A tryptophan in a loop marks one end of this site on a zinc ribbon domain-containing protein from Anaerolineales. Beside it, the target's helices present a hydrophobic surface bordered by acidic residues and arginines. The binder is a 65-residue minibinder. All structures and outcomes here come from computation, and none is measured.

Target sequence: MLACTCSDWQKQNKSLKTTGFRFCPWCGQLLSKGQPDEALLEKFRQRIKDDFQATDSWGTPDLPNMLVAARSVTDYRQTTGDLAGTLDLMLTFLEMGTWFTNEYGDIDEPYYEGLELMLDDFCALLLANPPLYETHNLSWRLTKLLRAGGDLGWGYGDYLSEQIGKVQRKFGDV

Starting binder: NSKYEEMIFKFTGNERIGRWIKLILLMAKKMSEKNPKYIYLVSAKYDEKTGEATVTIRKLKKENQ

This is the structural model for those sequences.
Amino acid sequence: MLACTCSDWQKQNKSLKTTGFRFCPWCGQLLSKGQPDEALLEKFRQRIKDDFQATDSWGTPDLPNMLVAARSVTDYRQTTGDLAGTLDLMLTFLEMGTWFTNEYGDIDEPYYEGLELMLDDFCALLLANPPLYETHNLSWRLTKLLRAGGDLGWGYGDYLSEQIGKVQRKFGDV
Amino acid sequence: NSKYEEMIFKFTGNERIGRWIKLILLMAKKMSEKNPKYIYLVSAKYDEKTGEATVTIRKLKKENQ
Repeated sequence: MLACTCSDWQKQNKSLKTTGFRFCPWCGQLLSKGQPDEALLEKFRQRIKDDFQATDSWGTPDLPNMLVAARSVTDYRQTTGDLAGTLDLMLTFLEMGTWFTNEYGDIDEPYYEGLELMLDDFCALLLANPPLYETHNLSWRLTKLLRAGGDLGWGYGDYLSEQIGKVQRKFGDV
Repeated sequence: NSKYEEMIFKFTGNERIGRWIKLILLMAKKMSEKNPKYIYLVSAKYDEKTGEATVTIRKLKKENQ
């Protein structure tokens, strides 16, 4: 996608329909493939980790923490349109969500339904955008996620194994 | 003045928004069961022009029985 690196474009391009522009309407630079905003992606990556580790705004850390983290993924996608970074954050969510189950013993079924929802969103986005599989070390991270979560209860471990297996077969990793 | 806290979720372009709303409803029910001092109320608003859904969870302290 063509973009500009100037601050006005970065802040305001979503408020205008810029499809088809050759030049930035704010600074006049020729639009080009934008450089990744790795600082912003890292900020959201850390925000998701913090969201899962939050001690209390609502008195129960499992579902509220997870839903705030899911909102952080959605905020990033809506703010940036960066699908590769969104896949990174979805997987970060799943990694932290799995970590959370290992740290706390009272995990209810709706928590695992939330992990399944994020996994579904991740797989759908990835399968619709196959070249993104080569970004953010997804292949190794999916293998690691399967090893960490494959035995989790409420049917989640089996579901995780099924969905990751589908992705790995699609991309020739198995 | 305010006797409640809110958590607000906005969804656009997500085909699974209904499943996320179902999960939020289950969360509110579960949290109400786990914490008898509070009631967790869910409301949702859909804007057909933007395709944006807004889901709000409101945490209210129960008055004495």

Each mutant makes one or more swaps in the current lead, the best binder so far, and is compared with it. The starting binder is the first lead.

## Mutant 1: position 7

Problem: Is the predicted effect of p.Met7Lys on affinity enhancing, neutral or detrimental?

Solution: Detrimental, so the swap is dropped. Met7, on the binder's first strand, rests against target Trp58 and Val68. The mutant has no reliable modelled placement, but a charge probably suits these nonpolar neighbours poorly.

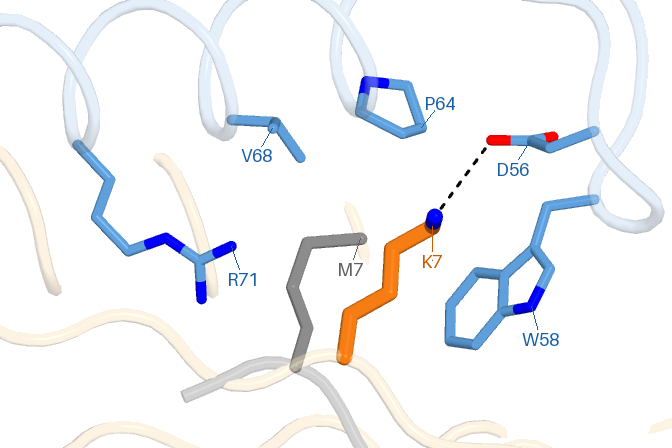
The p.Met7Lys swap near target Trp58, Val68 and Arg71, with the old side chain gray, the new one orange and target residues blue. Dashes in these pictures mark polar contacts in a single prediction; the text counts only contacts that most of the models share.

## Mutant 2: position 57

Problem: True or false: p.Ile57Phe is predicted to outperform the current lead in binding.

Solution: False, it is predicted to underperform and is set aside. Ile57, on the binder's third strand, contacts target Trp58. Phenylalanine's contacts are uncertain; although hydrophobic, its larger ring may not fit here.

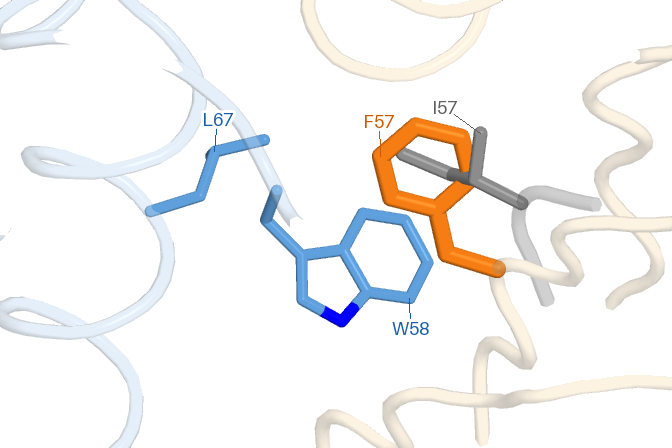
The p.Ile57Phe swap beside target Trp58 and Leu67.

## Mutant 3: position 20

Problem: Does p.Trp20Tyr improve predicted binding, or is it a liability?

Solution: It's a large liability, and the lead stands. Trp20, on the binder's helix, lies against target Leu67, Ala70, Leu117 and Met118 and hydrogen-bonds to Asp121. The mutant cannot be placed with confidence. Tyrosine's single ring probably cannot both cover that patch and reach the aspartate.

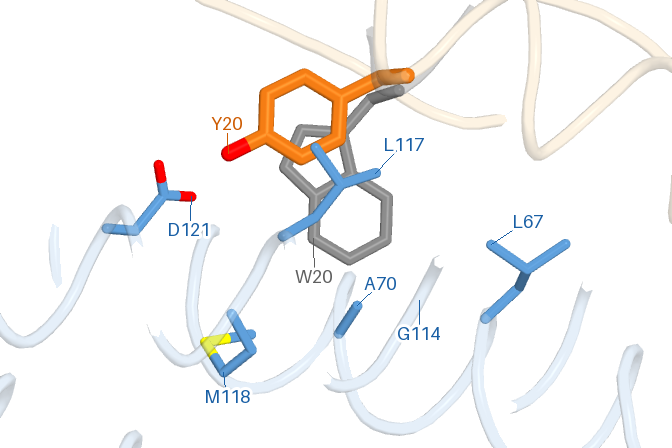
The p.Trp20Tyr mutant laid onto the earlier pose, with target Leu67, Leu117, Met118 and Asp121.

## Mutant 4: positions 16 and 30

Problem: Is p.Arg16Val with p.Lys30Tyr predicted to strengthen or weaken binding?

Solution: Predicted to weaken it, so neither is kept. In the binder, loop residue Arg16 forms a salt bridge with target Asp121, and helix residue Lys30 forms one with target Asp108. Both charges disappear, but the new contacts are unclear and neither swap can be blamed alone.

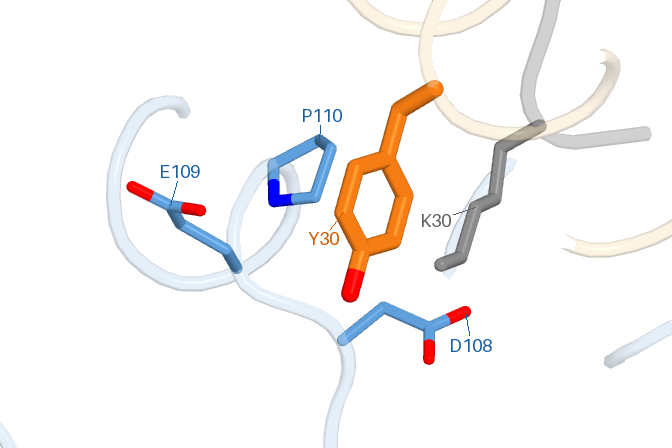
The p.Lys30Tyr swap near target Asp108, Glu109 and Pro110.

## Mutant 5: position 11

Problem: Any predicted binding benefit from p.Phe11Ala?

Solution: None. It's a major liability and is discarded. Phe11, on the binder's first strand, only grazes target Gln78, and the mutant has no dependable placement. So little contact does not explain the loss; the ring may support the binder's own fold.

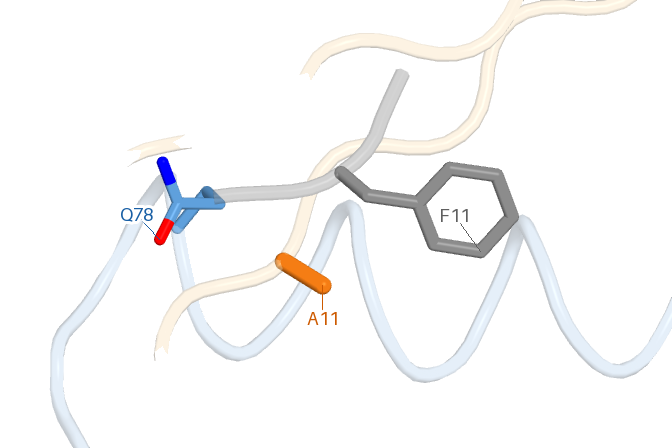
The p.Phe11Ala swap beside target Gln78.

## Mutant 6: position 23

Problem: Classify the computed effect of p.Leu23Arg on affinity: enhancing, neutral or detrimental?

Solution: Detrimental, so leucine stays. Leu23, on the binder's helix, sits against target Pro110, Glu113 and Leu117. Where arginine would settle is uncertain. Despite the nearby glutamate, this spot seems to prefer nonpolar packing to a long, charged side chain.

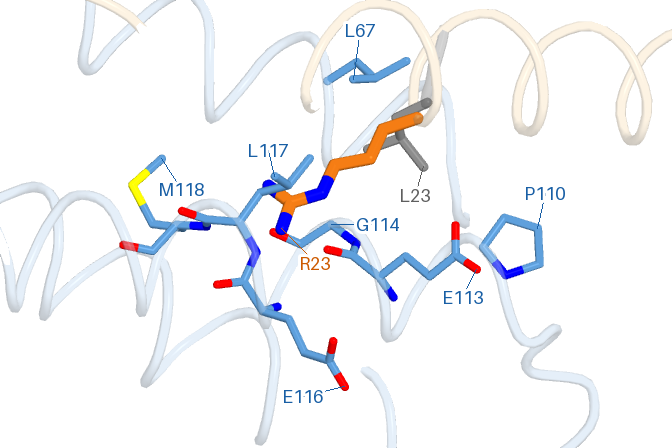
The p.Leu23Arg mutant laid onto the earlier pose, with target Pro110, Glu113 and Leu117.

## Mutant 7: position 16

Problem: True or false: p.Arg16Glu is expected to bind better than the current lead.

Solution: False, the two are expected to roughly tie, and the lead is unchanged. Binder Arg16 contacts target Asp120 and pairs with Asp121; glutamate still touches Asp121 but loses the salt bridge. Tolerance of a reversed charge suggests that this bridge contributes little overall.

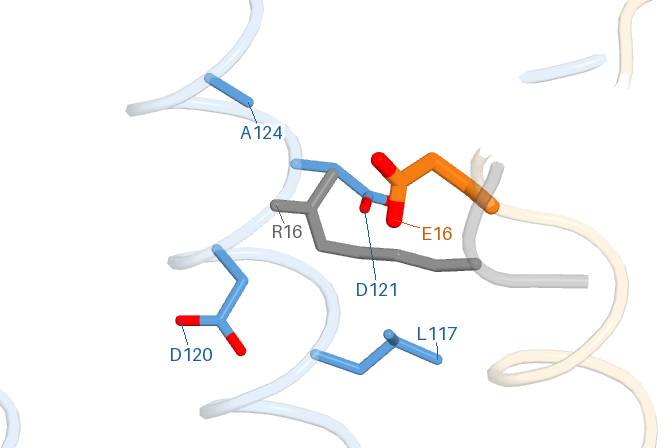
The p.Arg16Glu swap near target Asp120 and Asp121.

## Mutant 8: positions 19 and 20

Problem: Does p.Arg19Lys with p.Trp20Phe improve modelled binding, or is the pair a liability?

Solution: It's a severe liability, and both are dropped. Arg19, on the binder's helix, contacts target Leu117 and bridges to Asp120. Lysine keeps that charge, while phenylalanine lacks binder Trp20's breadth and hydrogen-bond donor. No trustworthy pose emerges. Tryptophan's loss is a plausible cause given mutant 3, though the swaps are not separated.

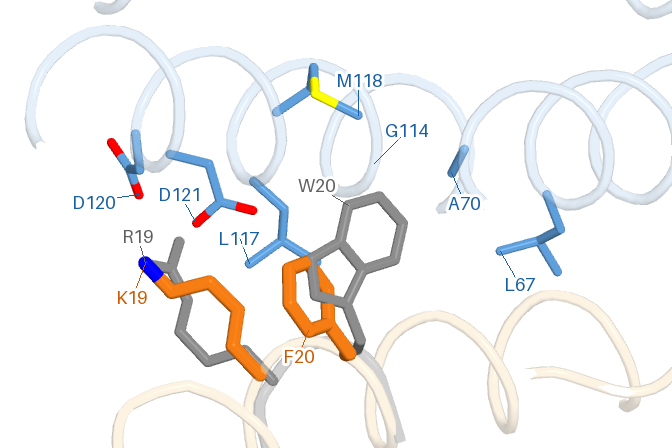
The p.Arg19Lys and p.Trp20Phe mutant laid onto the earlier pose, with target Leu67, Leu117, Asp120 and Asp121.

## Mutant 9: position 9

Problem: Is p.Phe9Tyr predicted to strengthen or weaken binding?

Solution: Predicted to weaken it, so phenylalanine remains. Phe9, on the binder's first strand, nestles against target Leu67 and Arg71. Tyrosine's contacts are unresolved, but its added hydroxyl may be costly to bury without a partner.

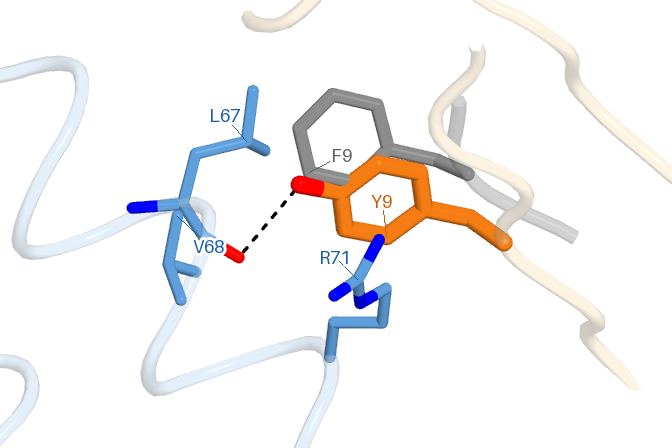
The p.Phe9Tyr swap beside target Leu67, Val68 and Arg71.

## Mutant 10: positions 9 and 10

Problem: Any predicted binding benefit from p.Phe9Asn with p.Lys10Ala?

Solution: None. The pair is a large liability and is left behind. Binder Lys10 only brushes target Thr74 and Gln78, whereas Phe9 presses on target Leu67 and Arg71. Trading that ring for a small amide is the likelier cause, but the mutant's placement is uncertain and neither swap is tested alone.

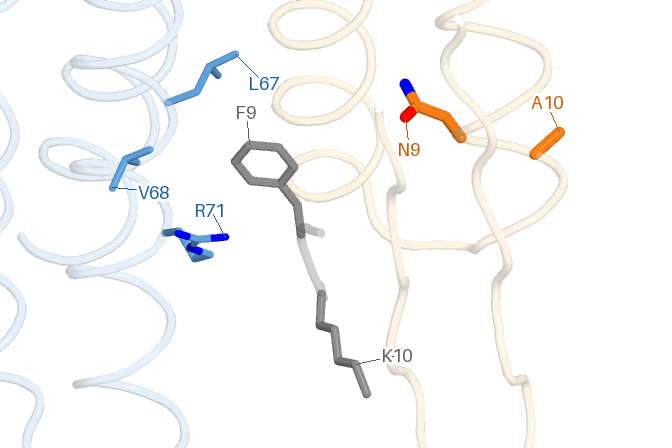
The p.Phe9Asn and p.Lys10Ala mutant laid onto the earlier pose, with target Leu67, Val68 and Arg71.

## Mutant 11: position 52

Problem: Is the modelled effect of p.Glu52Leu on affinity enhancing, neutral or detrimental?

Solution: Enhancing, and this becomes the current lead. Glu52, on the binder's third strand, has no steady target contact, and leucine just skims target Gln78. Elsewhere, binder Met7 gains contact with target Leu67 and Arg71, and binder Phe9 with target Ala70. The benefit may be indirect, with removal of the charge helping the sheet settle.

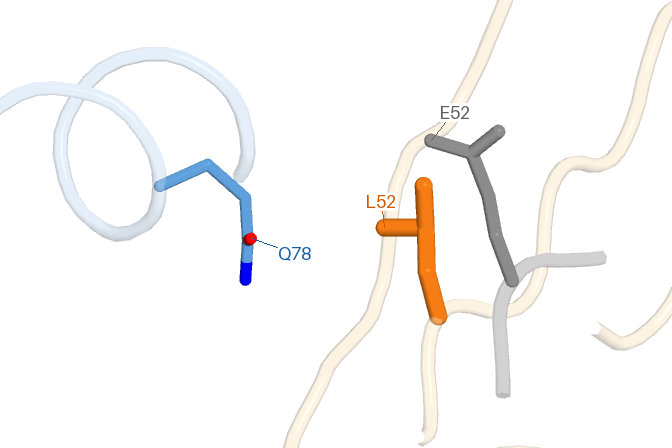
The p.Glu52Leu swap near target Gln78.

## Mutant 12: position 23

Problem: True or false: p.Leu23Ala is predicted to outperform the current lead.

Solution: False, it is predicted to fall far short and is not kept. In this lead, binder Leu23 contacts target Glu113 and Leu117; alanine scarcely reaches Leu117. It probably leaves a gap, which a new contact between binder Lys30 and target Leu63 does not offset.

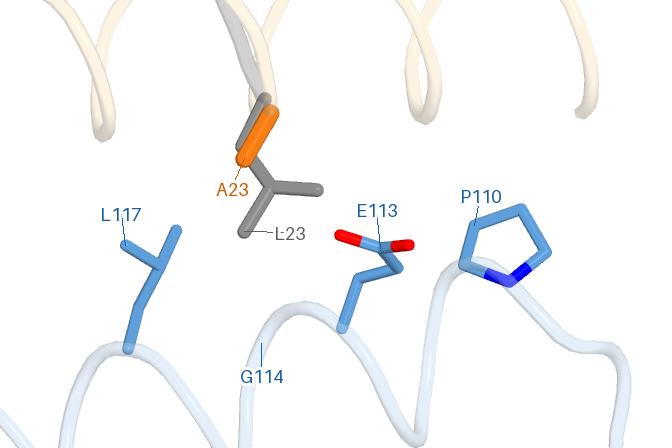
The p.Leu23Ala swap beside target Pro110, Glu113 and Leu117.

## Mutant 13: position 16

Problem: Does p.Arg16Asn improve predicted binding, or is it a liability?

Solution: It improves predicted binding and joins the lead. Binder Arg16 touches target Asp120 and bridges to Asp121; asparagine instead hydrogen-bonds to Asp121 and leans on target Leu117. Since glutamate was neutral here, the fit of a short amide appears to matter more than charge.

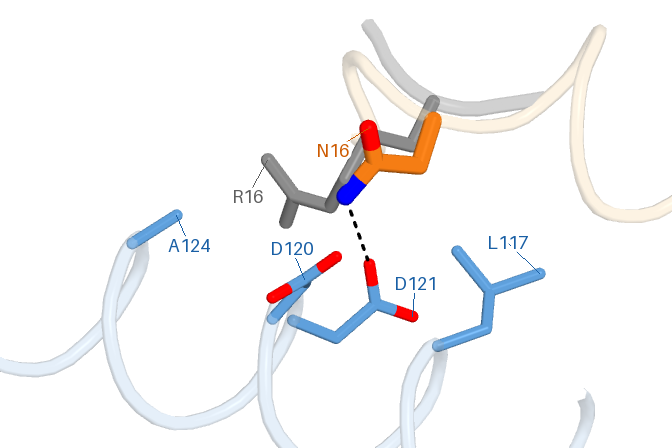
The p.Arg16Asn swap near target Leu117, Asp120 and Asp121.

## Mutant 14: position 34

Problem: Is p.Lys34Arg predicted to strengthen or weaken binding?

Solution: Neither; predicted binding stays about the same, and lysine is retained. From the binder's helix, both side chains form salt bridges with target Asp62 and Asp108. Arginine trades packing against Asp108 for contact with target Thr60, so either positive residue seems to serve.

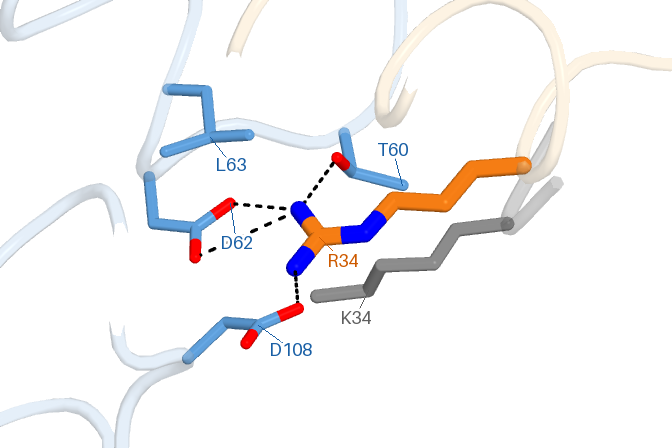
The p.Lys34Arg swap near target Thr60, Asp62 and Asp108.

## Mutant 15: position 31

Problem: Any expected binding benefit from p.Met31Lys?

Solution: None. It's a major liability, so methionine stays. Met31, on the binder's helix, covers target Leu63, Pro64 and Leu67. Lysine leaves them for target Trp58, probably because its charge is unwelcome on that oily patch. Contacts form elsewhere, but binder Glu5, Met7 and Phe9 lose touch with target Trp58, Leu67 and Ala70, respectively.

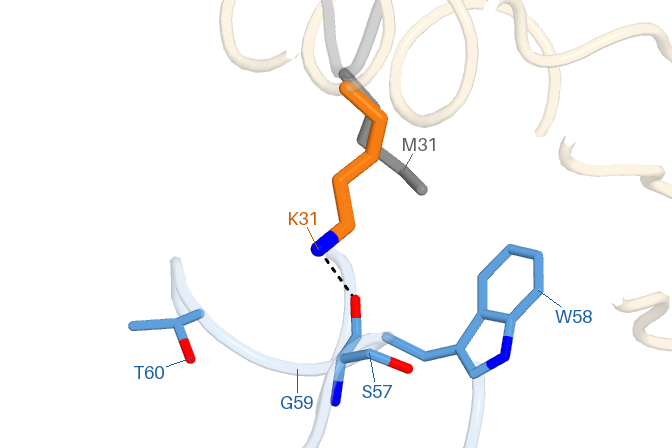
The p.Met31Lys swap near target Trp58 and Thr60, with the old binder laid onto the new pose.

## Mutant 16: position 57

Problem: Classify the predicted effect of p.Ile57Glu on affinity: enhancing, neutral or detrimental?

Solution: Strongly detrimental, and the lead holds. Binder Ile57 now meets target Trp58 and Leu67, whereas glutamate makes no lasting contact. Binder Glu5 and Phe9 also lose packing, despite gains by binder Glu15 and Asn16. Together with mutant 2, this suggests a need for a medium-sized hydrophobic side chain.

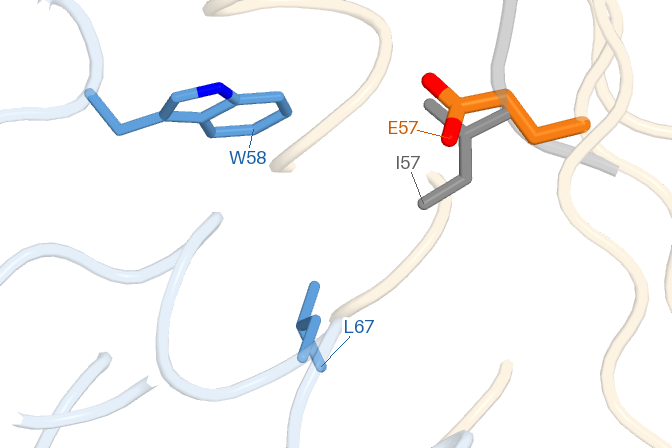
The p.Ile57Glu swap beside target Trp58 and Leu67.

## Mutant 17: positions 14 and 52

Problem: True or false: p.Asn14Thr with p.Leu52Ala is predicted to outperform the current lead.

Solution: True, and both are carried forward. In the binder's loop, Asn14 hydrogen-bonds to target Asp121, while threonine bonds to target Arg77. Binder Ala52 gives up leucine's faint touch on target Gln78. Binder Glu15 gains a salt bridge with Arg77 and contact with Asp121, and binder Asn16 adds a backbone hydrogen bond to Asp121. The loop may fit better, but those last gains also appear in mutant 16, and neither swap can take sole credit.

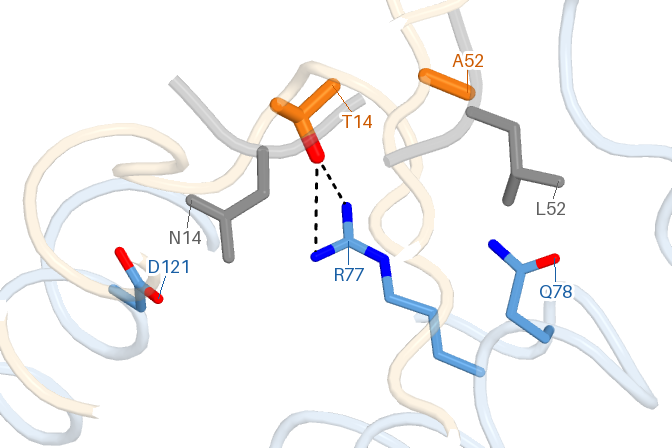
The p.Asn14Thr and p.Leu52Ala swaps with target Arg77, Gln78 and Asp121.

## Mutant 18: position 24

Problem: Does p.Ile24Val improve computed binding, or is it a liability?

Solution: It's a large liability and is dropped. Ile24, on the binder's helix, hardly meets target Leu67, while the smaller valine packs against it. Binder residues 8, 12 and 13 gain contacts, but Met7 loses target Leu67 and Arg71, and Phe9 loses target Ala70. Removing one carbon may shift how the binder's helix and sheet sit together.

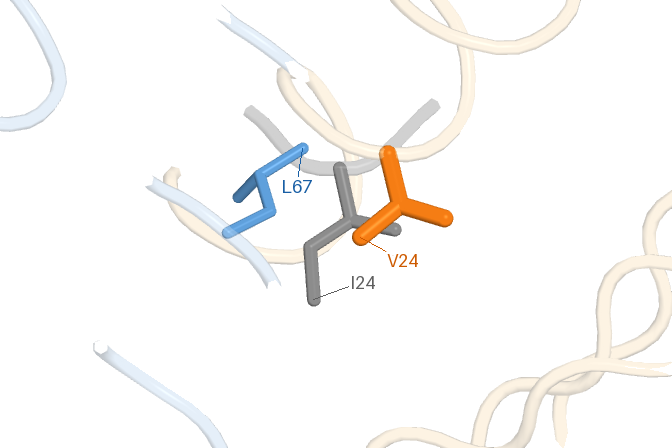
The p.Ile24Val swap beside target Leu67.

## The resulting design

The best design overall is mutant 17, predicted to bind far better than the start. Relative to the starting binder, it carries p.Asn14Thr, p.Arg16Asn and p.Glu52Ala, and its interface is modelled with confidence.

Final binder: NSKYEEMIFKFTGTENIGRWIKLILLMAKKMSEKNPKYIYLVSAKYDEKTGAATVTIRKLKKENQ

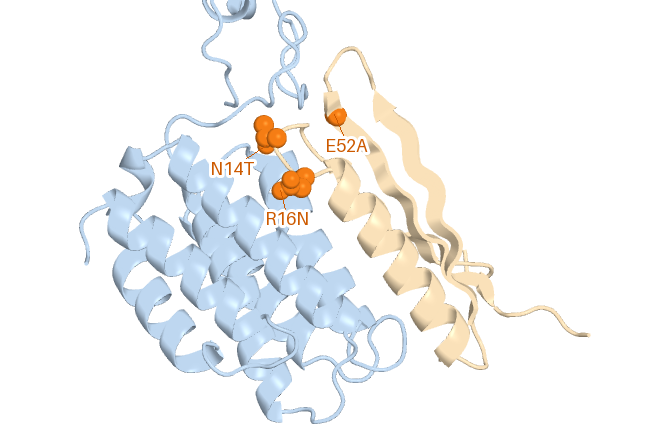
The whole final complex, with the target pale blue, the binder pale orange and side chains that differ from the start as orange spheres.

## What this target wants

The predictions favor a closely fitted hydrophobic centre. Binder Met7 and Ile57 meet target Trp58 and Leu67, binder Phe9 lies against target Leu67, Ala70 and Arg71, and binder Met31 covers target Leu63 and Pro64. Around target Leu117, they favor leucine at binder position 23 and tryptophan at 20, which also hydrogen-bonds to target Asp121.

At the rim, they favor short polar side chains in the binder's loop: Asn16 facing target Asp121 and, tested only alongside Ala52, Thr14 facing target Arg77. Lysine or arginine at binder position 34 suits the nearby target aspartates, and an uncharged residue is preferred at binder position 52.

The predictions argue against charges at binder positions 7, 23, 31 and 57, against other rings in place of Phe9 or Trp20, and against extra bulk at 57. They also discourage shrinking binder Phe11, Leu23 or Ile24, even where a side chain seems to make little contact with the target.